Engineer: The target is a carrier domain-containing protein from Microbacteriaceae.

Target sequence: MEKDALLELVAEILEVEEASATETLEAQGWDSLANLAFIAEIDERLGVQIDADELAKAVTVDDLQALITAQS

Starting nanobody sequence: EVQLVESGGRLVRTGGSLRLSCAASGSTSSIKIIGWFRQAPGKEREVVALIIGARDTTWHADFVKGRFTISRDNAKNTVYLQMNSLKPEDTAVYYCAAISGSSRHAYWGQGTQVTVSS

Computed backbone of the complex, before any changes:
């Protein structure tokens, strides 16, 4: 998934106008429910199964992008 | 709206087995992910197992792999958690939860207590 599209998805999950690629997910309000929403969306959009234990380790949007690639 | 009702929690001995049920009702066709969470006293709620998407792909946390199995009976709108080889560390309130969209809005049950004695 391209980074711009991923940033749009993150903003949608966070219910904000624009997500930051440089701030941490937690600083932007990302929580355990956001993890579930992310898993559901990546499955729907890409057919990729995100491991929830690995997702719990993600700190930034770049980490989310790497995880999608790794679990593709 | 979705309603979730957990059942099956009880006291069991170490090494025992238990099956939890989560009955879903309401707008259940909109559910994209459903699963089990648990919260032990003084600890954060943690994900145990999930069923993801229309293909019912299952995921289990590493700390339960080989011991717990999530499954679903679509005819009954019921999700199960088969818990084998139970340990005192599995003692917690077990919650069923569902996500029905891209938002962070989740539906939660009221929880069912599982207690594993030594």
């Amino acid at each position: 998934m391209e980074k711009d599209a991923l940033l749009e998805l993150v903003a949608e999950i966070l219910e904000v106008e624009e997500a930051s690629a440089t701030e941490t997910l937690e600083a932007q309000g990302w929580d355990s429910l956001a993890n579930l929403a992310f898993i559901a969306e990546i499955d729907e959009r890409l057919g990729v199964q995100i491991d929830a234990d690995e997702l719990a380790k993600a700190v930034t949007v770049d980490d989310l992008q790497a995880l999608i690639t790794a679990q593709s | 709206e979705v309603q979730l009702v957990e059942s099956g929690g009880r006291l069991v001995r170490t090494g025992g087995s238990l099956r939890l049920s989560c009955a879903a009702s309401g707008s259940t066709s909109s559910i994209k992910i459903i699963g089990w969470f648990r919260q032990a006293p003084g600890k954060e709620r943690e994900v145990v197992a999930l069923i993801i998407g229309a293909r019912d792909t299952t995921w289990h946390a590493d700390f339960v792999k080989g011991r717990f199995t999530i499954s679903r009976d679509n005819a009954k709108n019921t999700v199960y958690l088969q818990m084998n080889s139970l340990k005192p560390e599995d003692t917690a309130v077990y919650y069923c939860a569902a996500i029905s969209g891209s938002s962070r809005h989740a539906y939660w049950g009221q929880g069912t207590q599982v207690t594993v004695s030594s």

Analyst: All structures and binding changes discussed here are computed predictions, and none is an experimental observation.

Engineer: With each chain numbered sequentially, the first variant changes the binder's I to L at position 33 in CDR1 and S to L at position 100 in CDR3. I33 rests against target I39 and A40, while S100 has no stable contact. What happens?

Analyst: The pair is predicted to be beneficial and becomes the reference, the design to build on. Binder L33 keeps both contacts and adds target L36, while L100 finds no lasting partner. Binder R104 loses target I13, and A106 loses target L33. Leucine may fit this nonpolar patch better, though neither replacement is tested alone.

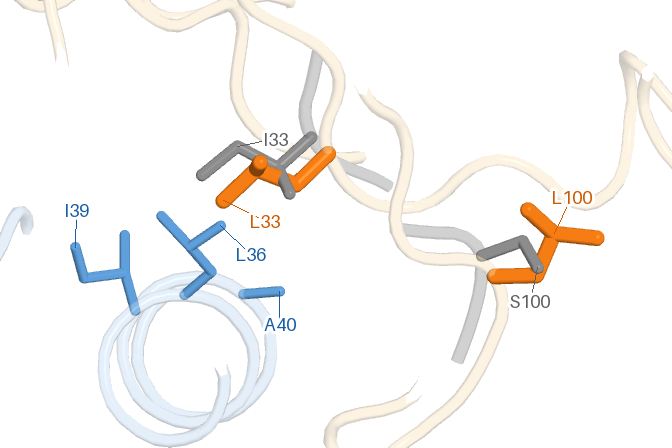
I to L at position 33 and S to L at position 100, with old side chains gray, new ones orange, and target L36, I39 and A40 blue. Each close-up shows one of several predicted models, with close polar atoms joined by dashes; the description keeps to bonds found in a majority of the models.

Engineer: What about I to A at position 99 and R to Y at position 104, both in CDR3? I99 touches target L36. R104 forms a salt bridge with target D31, hydrogen-bonds to the G29 backbone and touches L33 and A34.

Analyst: This is expected to be a weaker binder, so the reference stands. A99 still touches L36, but Y104 turns to target L9, E12, I13, E41 and R45. Binder S102 loses target E12, and K32 loses its salt bridge to target E41, suggesting that the ring displaces useful neighbours.

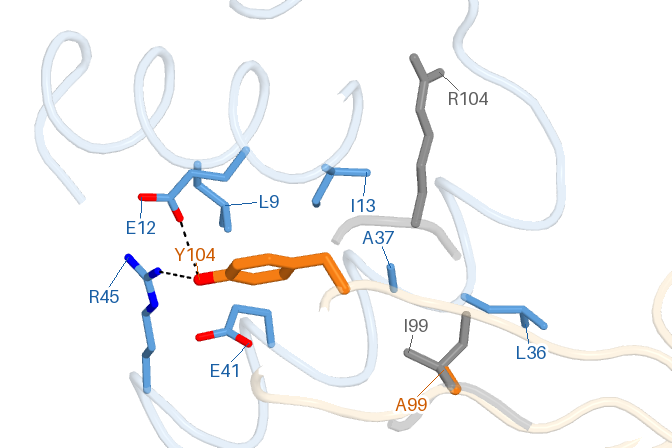
R to Y at position 104 and I to A at position 99, with the old binder overlaid on the new pose and target E12, L36, E41 and R45 drawn.

Engineer: Suppose we change S to V at position 102 and R to A at position 104. S102, also in CDR3, hydrogen-bonds to target E12 and touches E41, while R104 pairs with D31.

Analyst: Together they are predicted to be beneficial, and both are carried forward. V102 nestles against target E12, I13 and E41. A104 keeps target L33 and A34 and makes a backbone-to-backbone hydrogen bond with I13. A closer fit of the loop may outweigh the lost side-chain bonds.

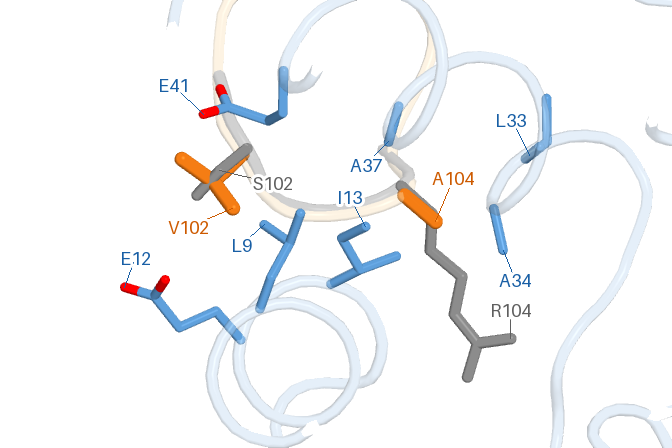
R to A at position 104 and S to V at position 102, with target E12, I13, L33, A34 and E41.

Engineer: And A to G at position 104, where alanine has that backbone bond and meets target L33 and A34?

Analyst: The replacement is predicted to be deleterious, so alanine stays. Glycine only grazes target L33 and A37, and the I13 bond disappears. Removing the methyl group probably costs packing and loosens the loop.

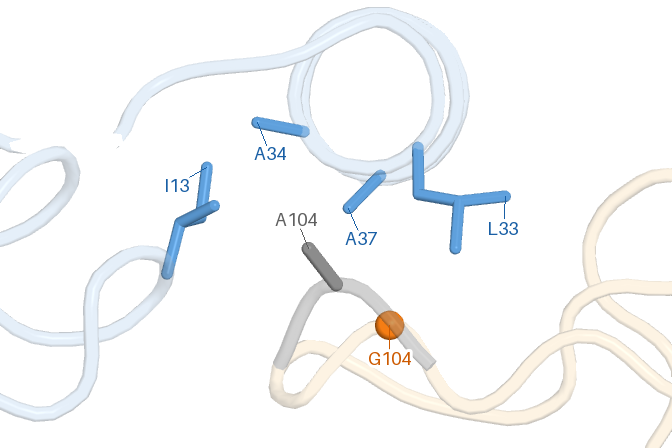
A to G at position 104, with target I13, L33, A34 and A37.

Engineer: How about L to I at position 33 with S to R at position 103 in CDR3? The leucine touches target L36, I39 and A40, and the serine touches E15.

Analyst: A much weaker binder is expected, and neither is kept. I33 loses L36, while R103 touches E15 without forming a salt bridge. Binder K32 also loses target E41, and V102 loses I13. This fits a preference for leucine at 33, but arginine could share the blame.

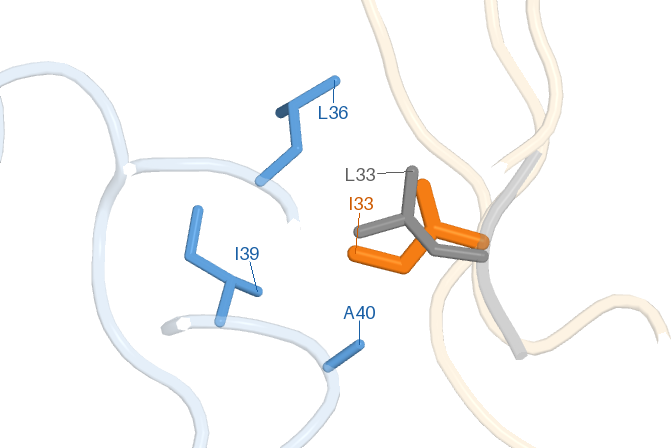
L to I at position 33, with target L36, I39 and A40.

Engineer: What does S to T at position 103 do, given that serine lies against target E15?

Analyst: It is predicted to be beneficial, and this variant becomes the reference. Threonine touches the same residue, so the contacts do not explain the gain. Its small, branched side chain might steady the loop.

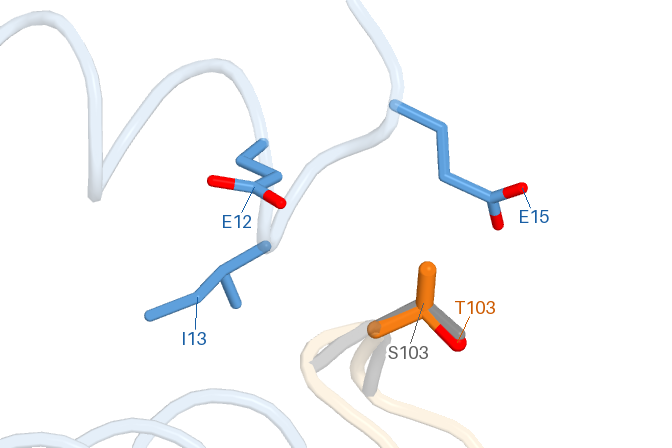
S to T at position 103, with target E12, I13 and E15.

Engineer: With T103 in place, what about A to G at position 104? Alanine still bonds to target I13 and touches L33 and A34.

Analyst: Here it is predicted to be strongly deleterious, and the reference holds. Glycine again loses the backbone bond and merely brushes target L33 and A37. The methyl group seems to matter in both backgrounds, though the contacts leave the larger penalty unexplained.

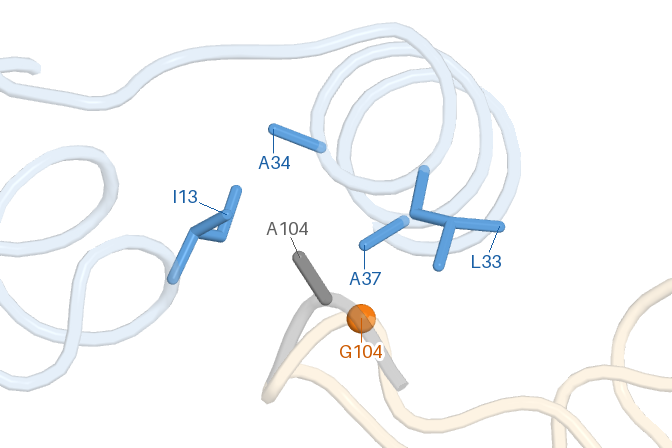
A to G at position 104, alongside target I13, L33, A34 and A37.

Engineer: In CDR2, consider A to K at position 54. The alanine has no consistent target contact.

Analyst: That is predicted to be neutral and is not adopted. Lysine finds no regular partner either. Positive charge alone apparently adds little here, even against an acidic target.

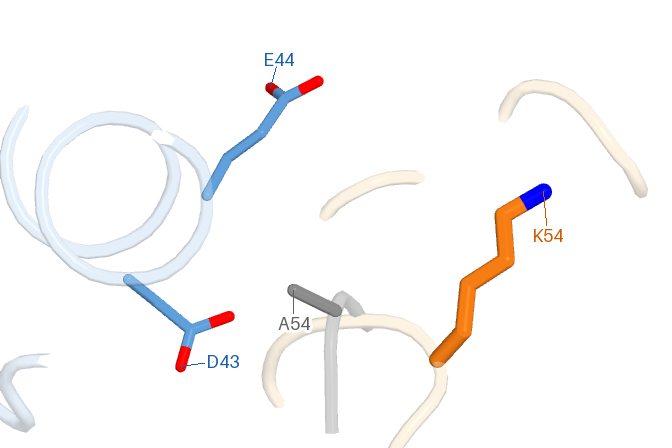
A to K at position 54, with target D43 and E44.

Engineer: And next door, R to G at position 55? In the reference, arginine only skims target D43 and G47.

Analyst: Binding is expected to stay about the same, and the reference keeps arginine. Glycine makes no persistent contact, but there is probably little to lose.

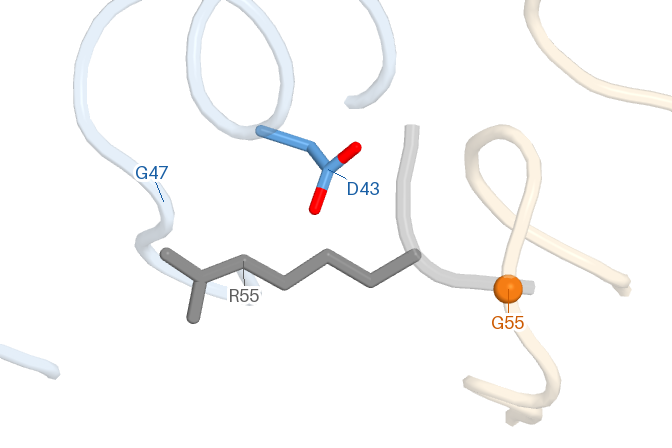
R to G at position 55, with target D43 and G47.

Engineer: What about W to Y at position 59 in CDR2? Tryptophan hydrogen-bonds to target D51 and lies across D51, A52 and D53.

Analyst: This variant is expected to be a much weaker binder and is set aside. Tyrosine touches A52 and D53 and hydrogen-bonds to D53, but loses D51. Binder D62 also loses its backbone hydrogen bond to D53. The larger indole ring probably covers this patch while placing its donor where tyrosine cannot.

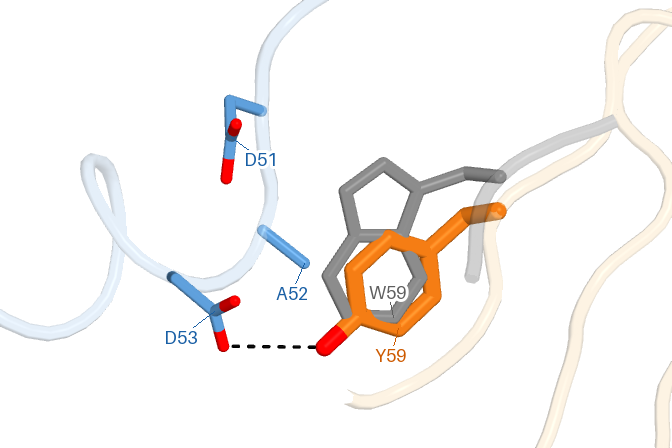
W to Y at position 59, with target D51, A52 and D53.

Engineer: Take A to T at position 104, where alanine bonds to the target I13 backbone and sits against L33 and A34.

Analyst: Threonine is predicted to be deleterious, so it is dropped. It keeps the packing but loses the I13 bond, while binder K32 and T103 lose target E41 and E15, respectively. A branched side chain may be too bulky for the loop to sit closely.

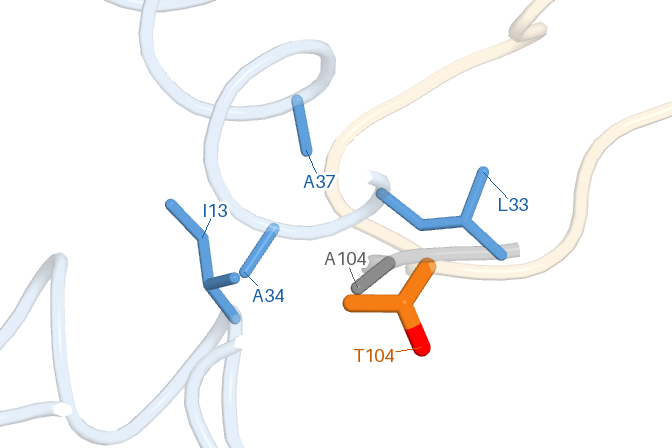
A to T at position 104, with target I13, L33, A34 and A37.

Engineer: What if V to A at position 102 accompanies A to P at position 104? Valine touches target E12, I13 and E41, and A104 engages I13, L33 and A34.

Analyst: A weaker binder is expected, leaving the reference unchanged. A102 gains a backbone hydrogen bond to E41 but loses I13. P104 touches target I13, E15 and L33 without the backbone bond, plausibly because proline has no amide hydrogen. Binder K32 and T103 again lose E41 and E15. Either replacement could be responsible.

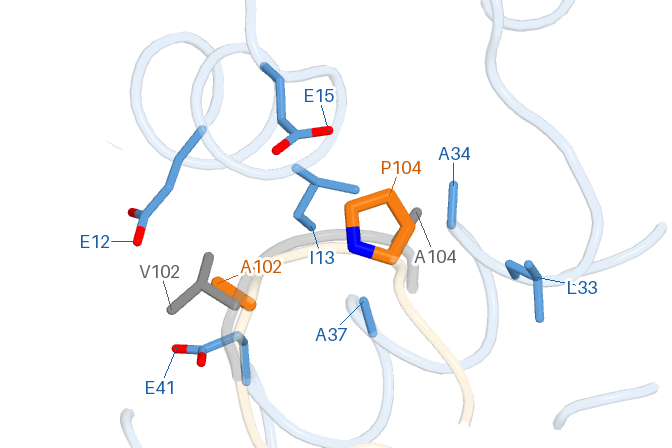
V to A at position 102 and A to P at position 104, with target E12, I13, E15, L33 and E41.

Engineer: How does W to Y at position 59 fare with G to K at position 101 in CDR3? Tryptophan covers target D51 through D53, and glycine lightly touches E41.

Analyst: The combination is predicted to be strongly deleterious and is not kept. Y59 again trades D51 for a hydrogen bond to D53, and K101 has no stable partner. Binder R55 gains target G47, but binder L33 loses I39, and D62 and A104 lose their backbone bonds. Tyrosine alone already carries a large predicted penalty, so lysine's share is unclear.

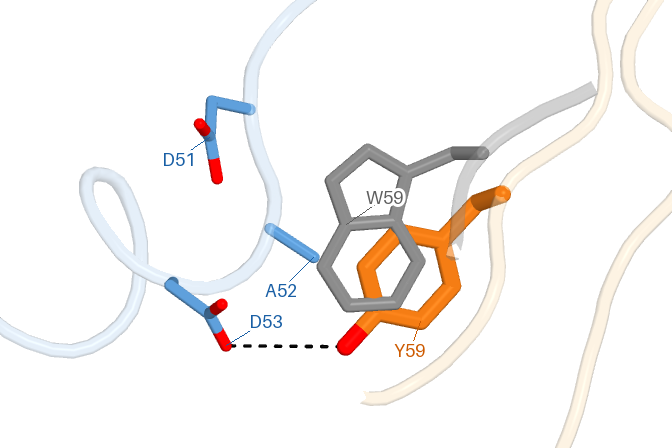
W to Y at position 59, alongside target D51, A52 and D53.

Engineer: Consider G to F at position 101 and T to L at position 103. Glycine grazes target E41, and threonine rests on E15.

Analyst: This is expected to be a far weaker binder, so the reference stays. F101 hardly reaches E41, and L103 gives up E15 for a glancing contact with E12. Binder A106 gains target L33, but A104 loses both that residue and its I13 bond, and K32 loses E41. The added bulk may unseat CDR3.

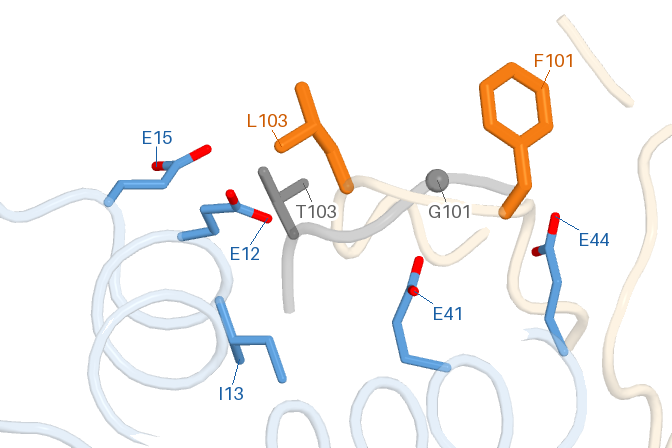
T to L at position 103 and G to F at position 101, with target E12, E15 and E41.

Engineer: What about L to W at position 33 with R to M at position 55? Leucine meets target L36, I39 and A40, while arginine brushes D43 and G47.

Analyst: The pair is predicted to be strongly deleterious and is discarded. The binder cannot be placed reliably on the target, so no new contacts can be described. Since position 55 tolerates glycine, crowding by tryptophan is the likelier cause, although it is not isolated.

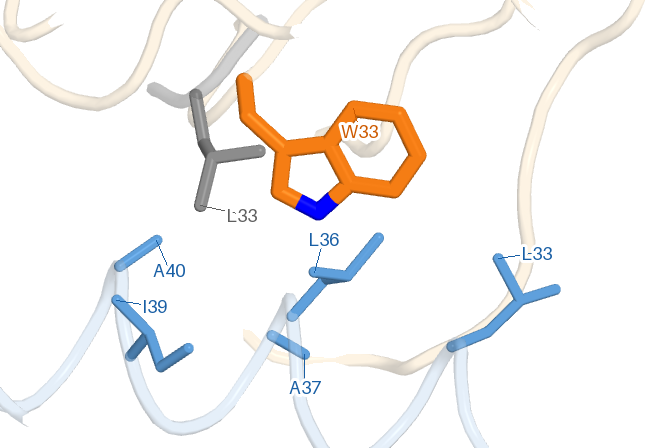
L to W at binder position 33, with target L36, A37, I39 and A40.

Engineer: And V to Y at position 102, where valine sits among target E12, I13 and E41?

Analyst: A much weaker binder is expected, so valine remains. Tyrosine retains only E41, and binder A104 loses its bond to target I13. The ring is probably too large for this site and shifts the loop.

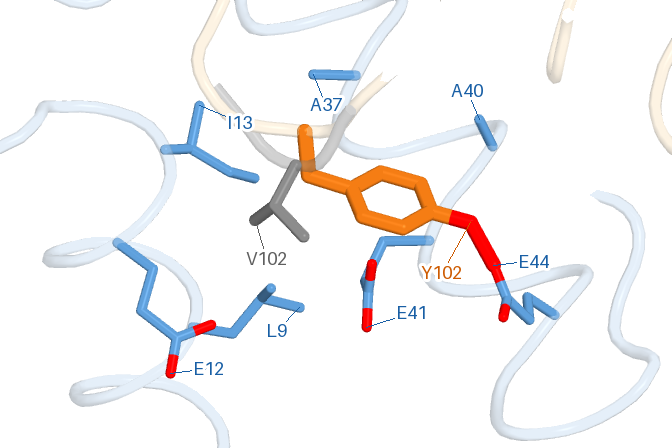
V to Y at position 102, with target E12, I13 and E41.

Engineer: Which design is best overall?

Analyst: It carries I to L at position 33, S to L at position 100, S to V at position 102, S to T at position 103 and R to A at position 104. It is expected to be a much stronger binder than the starting nanobody, with a confidently modelled interface.

Final sequence: EVQLVESGGRLVRTGGSLRLSCAASGSTSSIKLIGWFRQAPGKEREVVALIIGARDTTWHADFVKGRFTISRDNAKNTVYLQMNSLKPEDTAVYYCAAILGVTAHAYWGQGTQVTVSS

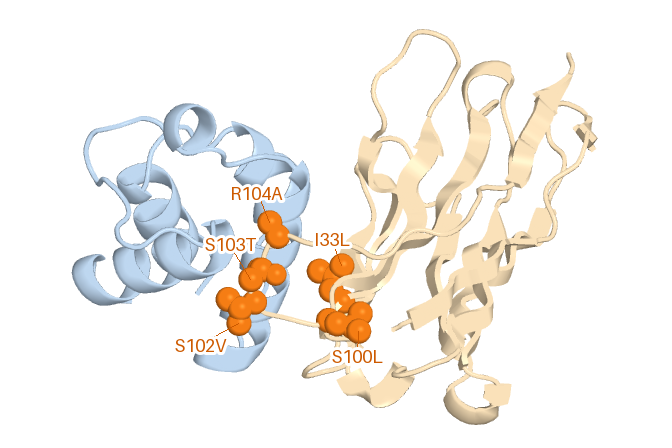
The whole final complex, with the target pale blue, the binder pale orange and side chains that differ from the start as orange spheres.

Engineer: What does this target want from a binder?

Analyst: The predictions favor nonpolar packing on the target helix bearing L36, I39 and A40, supplied by binder L33 with F37, L50, I52 and I99. In CDR3 they favor compact side chains: valine at 102 against target E12, I13 and E41, threonine at 103 against E15, and alanine at 104, whose backbone bonds to I13. They also favor tryptophan at 59 over target D51 through D53. Binder K32 pairs with target E41 and E44 and looks worth preserving, though it is never replaced.

Positions 54 and 55 appear tolerant, and the contribution of L100 is unresolved. The predictions argue against tyrosine at 59 or 102 and glycine or threonine at 104. Less certainly, because the evidence comes from paired replacements, they discourage isoleucine or tryptophan at 33, proline at 104, and large side chains from 101 through 104.